Scientist: The target is a bacterial acyltransferase, or possibly one domain of it. Its site is a surface of strands and adjoining loops, and our binder is an 87-residue miniprotein.

Target sequence: MNDLTSQPLDRQTRTIPPNVQVGLNSVINHDERCFARFQSRVNPALLVGENCTLDYVHFALGEAARVEIGNYCYLTSVILLCEQEISIGNYVVLGWNTTIADTDFHPIAPAERIADAIACSPLGKGRLRPPVMRQPVIIEDDVWVGPNVTILKGVRIGAGAWIEAGALVTRNIPPCSRVMGNPAQVIGEVEA

Starting binder: MKEYPKRRIEIEVLEEGDDYVIVEAKMINPETEEILAEQRARVTRNPDGSLTLEIISESNPSNSEYALLRLAMFITAQAWRIFFFRR

Co-folded model of the target and the binder:
Amino acid sequence: MNDLTSQPLDRQTRTIPPNVQVGLNSVINHDERCFARFQSRVNPALLVGENCTLDYVHFALGEAARVEIGNYCYLTSVILLCEQEISIGNYVVLGWNTTIADTDFHPIAPAERIADAIACSPLGKGRLRPPVMRQPVIIEDDVWVGPNVTILKGVRIGAGAWIEAGALVTRNIPPCSRVMGNPAQVIGEVEA
Amino acid sequence: MKEYPKRRIEIEVLEEGDDYVIVEAKMINPETEEILAEQRARVTRNPDGSLTLEIISESNPSNSEYALLRLAMFITAQAWRIFFFRR
């Protein structure tokens, strides 16, 4: 986990992939690991709006994946595992060590798991991964997500929701809901 | 299910010093232009790299308990960008 007090990156010493678009006054503070698994060929594969602060976000995008982040978002030490689509609205806060994944990560069947492991290994260059279930994740405006949260494929988090630290979000969350737990349960409403 | 009302956040840097900034943030209803909450704060960069936020003034006509917390986060993020990542 990166220290939030780490020195800022020189804007010119580390390259961001050419299919990343970043709006005015947004900052992406990153090291070599943040884009190590960025394999998307979509253009733009990552679209970041204006006035965002992305601090050591790991962008693990598969070849056809696209991630969109709106305006005034604050993400710190977040992992985005995207094989299809992750959409984040405006004014969203994601706390440290939070993971959003639009995929099951690996196939369920044993033979496919073996093929997938080989394709992901150094010896697997050029091999296609077996199909894995994927469903877009959508985080609507003004959502506040605490640290150590995991958000799984196909989840839509409604506007204004508040996700407590440590939650495992496996189902859609209604707007203005406060949720907690593993699996996450609605425990109240958040006054907007 | 309650419909989520839209919000607009306006952020203005009022003053910049070597190790501090004064930032004002407002939460606005974009349909009526009503100010739902506002906060002005001084953010100081401490020698160890941490930030200290001191509220100069604030108001919360909406009485939302989360409105002021959200404004403080945006003020802190703006100061952090200025201190560490000015474009």

Colleague: All the structures and binding outcomes here come from computation, not measurement.

Scientist: The first trial puts glutamate in place of binder Ser64, a loop residue hydrogen-bonded to the backbone of target Glu191 and Ala192. Is it predicted to bind worse?

Colleague: Yes, worse, and its placement is uncertain. A longer, negative side chain may be repelled by target Glu191.

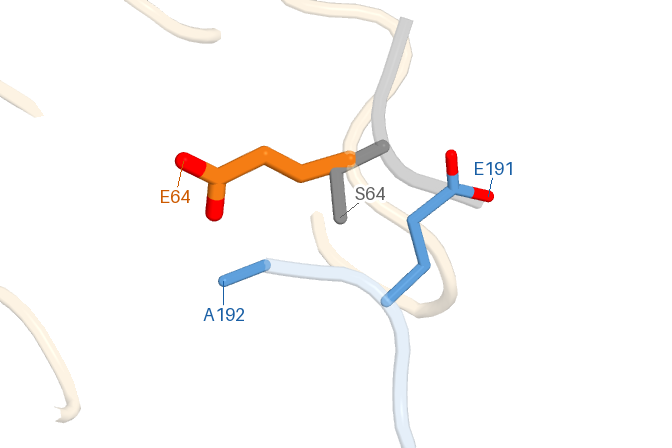
Glutamate in place of Ser64 beside target Glu191 and Ala192, with the old side chain gray, the new orange and target residues blue. Throughout, dashed lines are the polar contacts of just the one model drawn; the text follows the consensus of the predictions, so the two can differ.

Scientist: Next come isoleucine in place of Asn63 and lysine in place of Arg87, loop residues that graze target Glu191 and Asn25 respectively. How does that rank against the incumbent, our best so far?

Colleague: Level, by prediction. Ile63 rests against target Ala192 and Lys87 finds no lasting partner. Both positions seem peripheral.

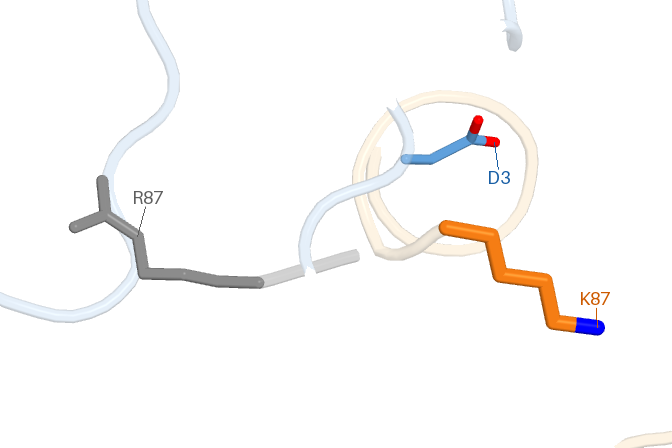
Lysine in place of Arg87 with target Asp3, the old binder overlaid on the new pose.

Scientist: Helix residue Phe85 lies against target Val27 and Asn29. What is the net effect of leucine there?

Colleague: None is predicted. Leucine keeps both contacts, so the ring appears dispensable.

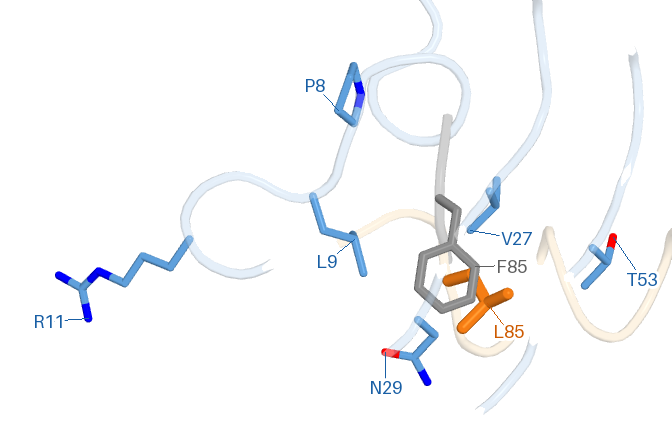
Leucine in place of Phe85 near target Val27 and Asn29.

Scientist: Take glutamine in place of both Arg7 and Met73. The loop arginine hydrogen-bonds to target Ala192's backbone, and the helix methionine touches target Tyr74 and Trp144. Better, worse or the same?

Colleague: Far worse in the prediction, with no reliable placement. Polar glutamine may suit those aromatic rings poorly, but either change could be responsible.

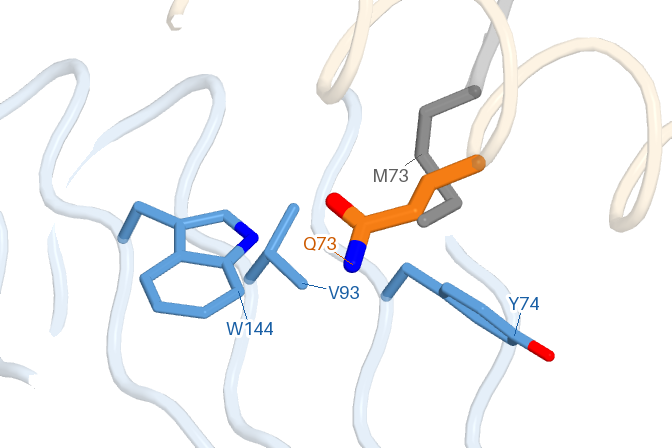
Glutamine in place of Met73 near target Tyr74, Val93 and Trp144.

Scientist: Verdict on glutamine in place of Arg86, a helix residue with no stable target contact?

Colleague: Neutral for predicted binding. It only brushes target Asn25 and Val27, probably too lightly to matter.

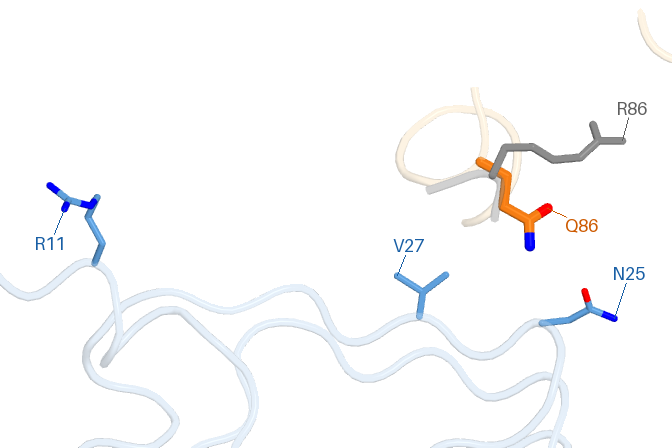
Glutamine in place of Arg86 near target Arg11, Asn25 and Val27.

Scientist: Loop residue Tyr4 hydrogen-bonds to target Asp142 and nestles against Ala159, Gly160 and Cys176. Helix residue Phe74 meets target Tyr72 and Tyr91. Does methionine in place of both damage the interface?

Colleague: Yes, predicted binding suffers, and the pose becomes doubtful. Losing two rings and a hydroxyl could explain it, though their shares are unknown.

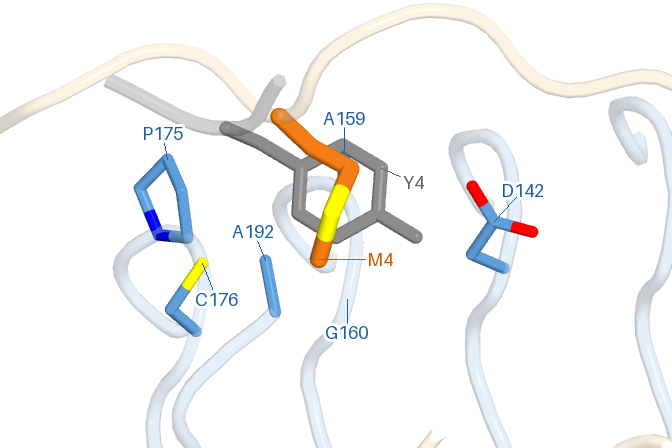
Methionine in place of Tyr4 near target Asp142, Ala159, Gly160 and Cys176.

Scientist: Now glutamine in place of Phe85, over target Val27 and Asn29. Is that expected to bind worse?

Colleague: No, better, and it becomes the incumbent. Gln85 keeps the contact with target Val27. Binder Trp80 now reaches that valine too, and binder Phe84 meets both it and Asn29, although binder Phe74 leaves target Tyr72. Since leucine made no difference, polarity may help this end of the helix settle.

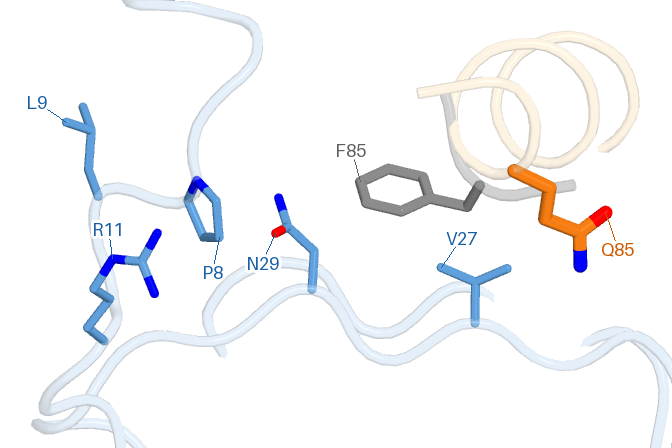
Glutamine in place of Phe85 near target Val27 and Asn29.

Scientist: Consider histidine in place of Tyr4, with glutamine in place of Arg70. The tyrosine still hydrogen-bonds to target Asp142 and touches the nearby loops, while the helix arginine now only skims target Asp142, Gly160 and Val190. Where does this rank?

Colleague: Below the incumbent in predicted binding. His4 touches only target Asp142 and Ala159, without the hydrogen bond. Gln70 meets target Trp144, and binder Arg7 gains a salt bridge to Asp142. Histidine may underfill the tyrosine's niche, but neither change is isolated.

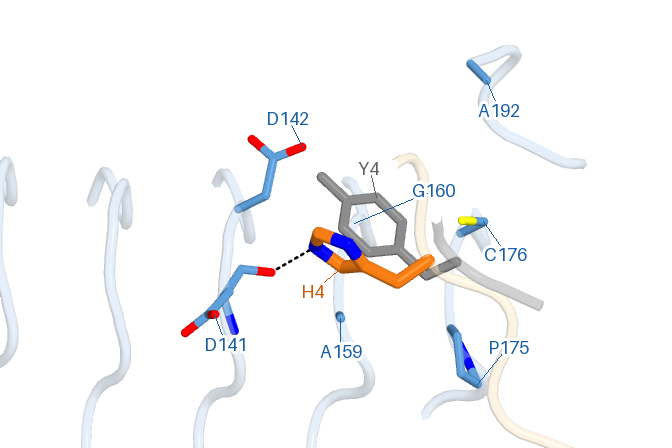
Histidine in place of Tyr4 near target Asp142, Ala159, Gly160 and Cys176.

Scientist: Strand residue Ile9 lies against target Tyr91 and bonds to it through its own backbone. Helix residue Arg81 touches target Val27 and hydrogen-bonds to Thr53 and Asn51's backbone. What is the net effect of aspartate in place of Ile9 and asparagine in place of Arg81?

Colleague: A large predicted loss, with no dependable pose. Aspartate puts charge against an aromatic ring, and asparagine is probably too short for arginine's bonds. Either could be costly.

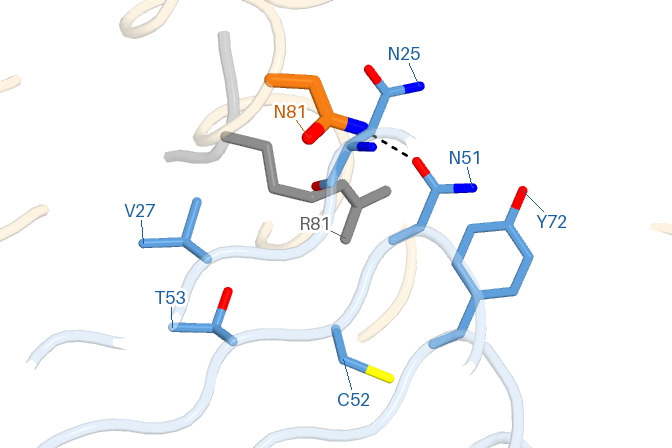
Asparagine in place of Arg81 near target Val27, Asn51 and Thr53.

Scientist: Next are phenylalanine in place of Leu51, a strand residue without lasting target contact, and lysine in place of Trp80, which covers target Val27, Asn29, Thr53 and Asp55 from the helix. Better, worse or the same?

Colleague: Better, the prediction says, so both carry forward. Lys80 forms a salt bridge with target Asp55 and a hydrogen bond with target Tyr74. Binder Phe74, Thr76 and Ala77 gain contacts with target Val93, Tyr74 and Thr53 respectively, while binder Ile9 loses its backbone bond. Charge pairing plausibly helps, though Phe51, still without a target partner, could contribute through the fold.

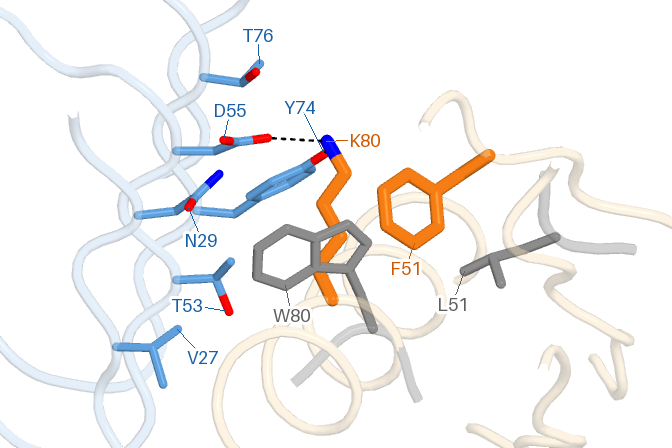
Lysine in place of Trp80 and phenylalanine in place of Leu51, with target Thr53, Asp55 and Tyr74.

Scientist: Verdict on tyrosine in place of Phe84, which sits on the helix against target Val27, Asn29 and Asp55?

Colleague: Beneficial for predicted binding, giving a new incumbent. The ring keeps those contacts and gains a hydrogen bond to target Asp55, while binder Lys80 now touches target Thr53. The added hydroxyl is the likely reason.

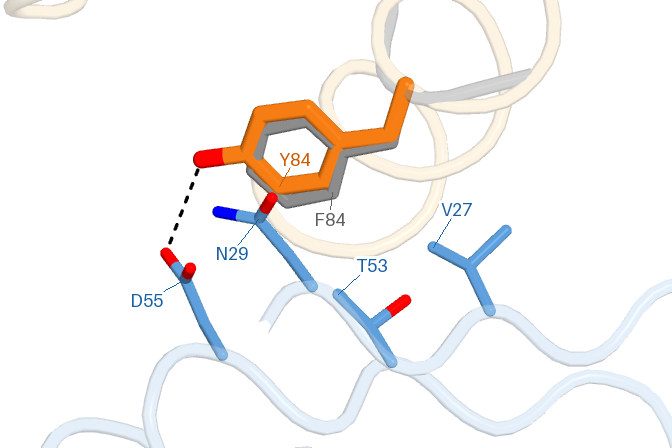
Tyrosine in place of Phe84 near target Val27, Asn29, Thr53 and Asp55.

Scientist: Helix residue Tyr66 leans on target Trp162 and Val190. Does phenylalanine there damage the interface?

Colleague: No, predicted binding holds. It keeps both contacts and adds target Arg178, suggesting this hydroxyl is unnecessary. Tyr66 stays.

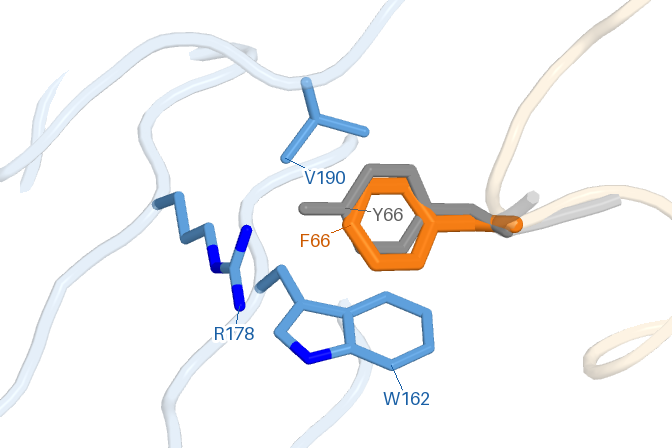
Phenylalanine in place of Tyr66 near target Trp162, Arg178 and Val190.

Scientist: Take tryptophan in place of Lys80 and phenylalanine in place of Tyr84. Both current residues bond to target Asp55, and the lysine also to target Tyr74. Is predicted binding worse?

Colleague: Yes, far worse. The rings touch target Val27 and Asn29, but those polar bonds vanish, as do the contacts binder residues 74, 76 and 77 had gained. Phe51 is still present, which suggests the pair around target Asp55 matters more.

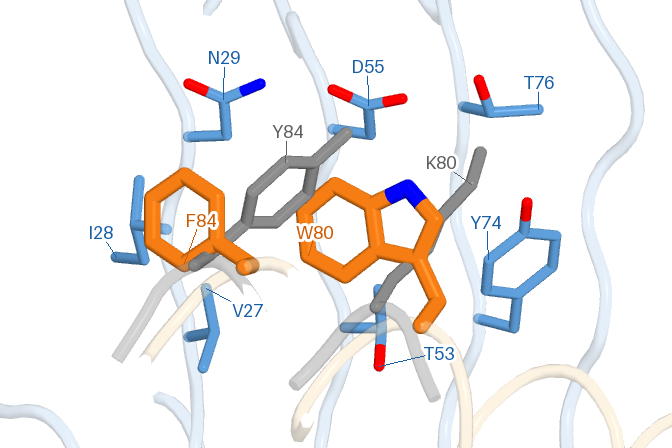
Tryptophan in place of Lys80 and phenylalanine in place of Tyr84, near target Val27, Asn29, Asp55 and Tyr74.

Scientist: How does threonine in place of Arg87 rank, given that this terminal residue has no regular target partner?

Colleague: Level with the incumbent, as modelled. Threonine finds none either, so the position probably matters little.

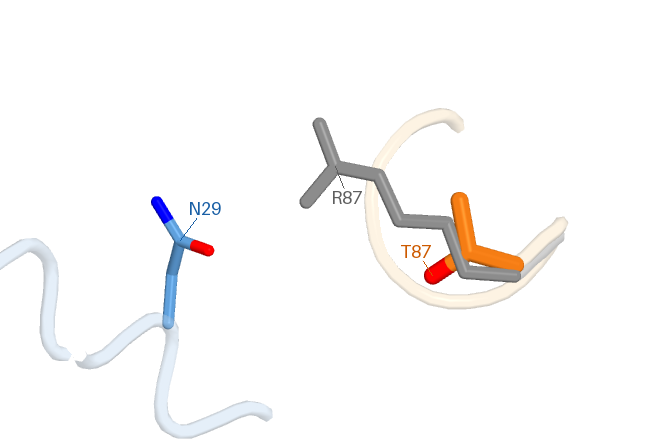
Threonine in place of Arg87 with target Asn29.

Scientist: What is the net effect of glycine in place of Met1, now free of stable target contact, plus phenylalanine in place of Thr76, which touches target Tyr74 from the helix?

Colleague: No net effect is predicted. Gly1 stays free and Phe76 meets the same tyrosine, so the extra bulk apparently adds little.

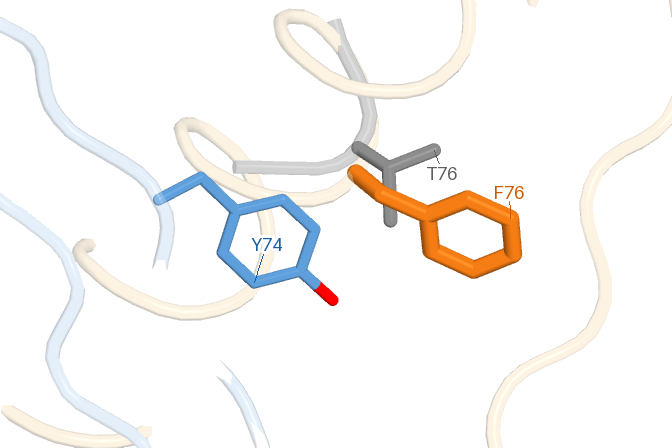
Phenylalanine in place of Thr76 beside target Tyr74.

Scientist: And glycine alone in place of that unengaged Met1: better, worse or the same?

Colleague: The same, by prediction. It makes no lasting contact either, so this side chain seems expendable.

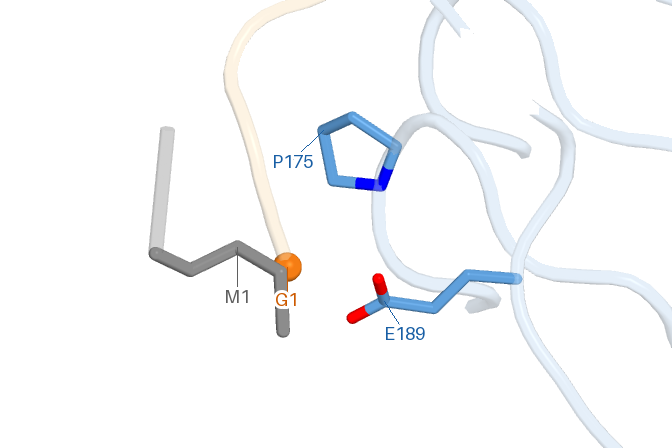
Glycine in place of Met1 with target Pro175 and Glu189.

Scientist: Which design is best overall?

Colleague: The one carrying Phe51, Lys80, Tyr84 and Gln85. It is predicted to bind far better than the start, with a confidently modelled interface.

Final binder: MKEYPKRRIEIEVLEEGDDYVIVEAKMINPETEEILAEQRARVTRNPDGSFTLEIISESNPSNSEYALLRLAMFITAQAKRIFYQRR

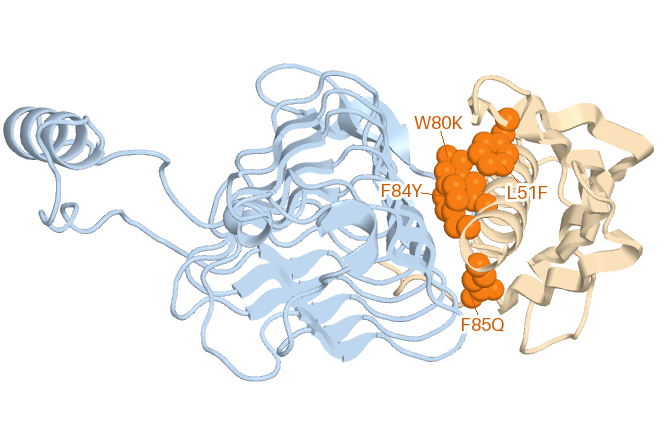
The final complex, with the target pale blue, the binder pale orange and changed side chains as orange spheres.

Scientist: So what does this target want?

Colleague: The predictions favor polar partners for target Asp55: lysine at binder position 80 and tyrosine at 84, with glutamine beside them at 85. They also favor keeping binder Arg81 bonded to target Asn51 and Thr53, Tyr4 and Arg70 against target Asp142, and nonpolar Ile9, Met73 and Phe74 over target Tyr74, Tyr91 and Val93, though the evidence for these comes from paired changes. Either tyrosine or phenylalanine serves at binder position 66, against target Trp162, and the chain ends are tolerant. The predictions argue against glutamate at binder position 64 and against covering target Asp55 with rings that offer it no bond.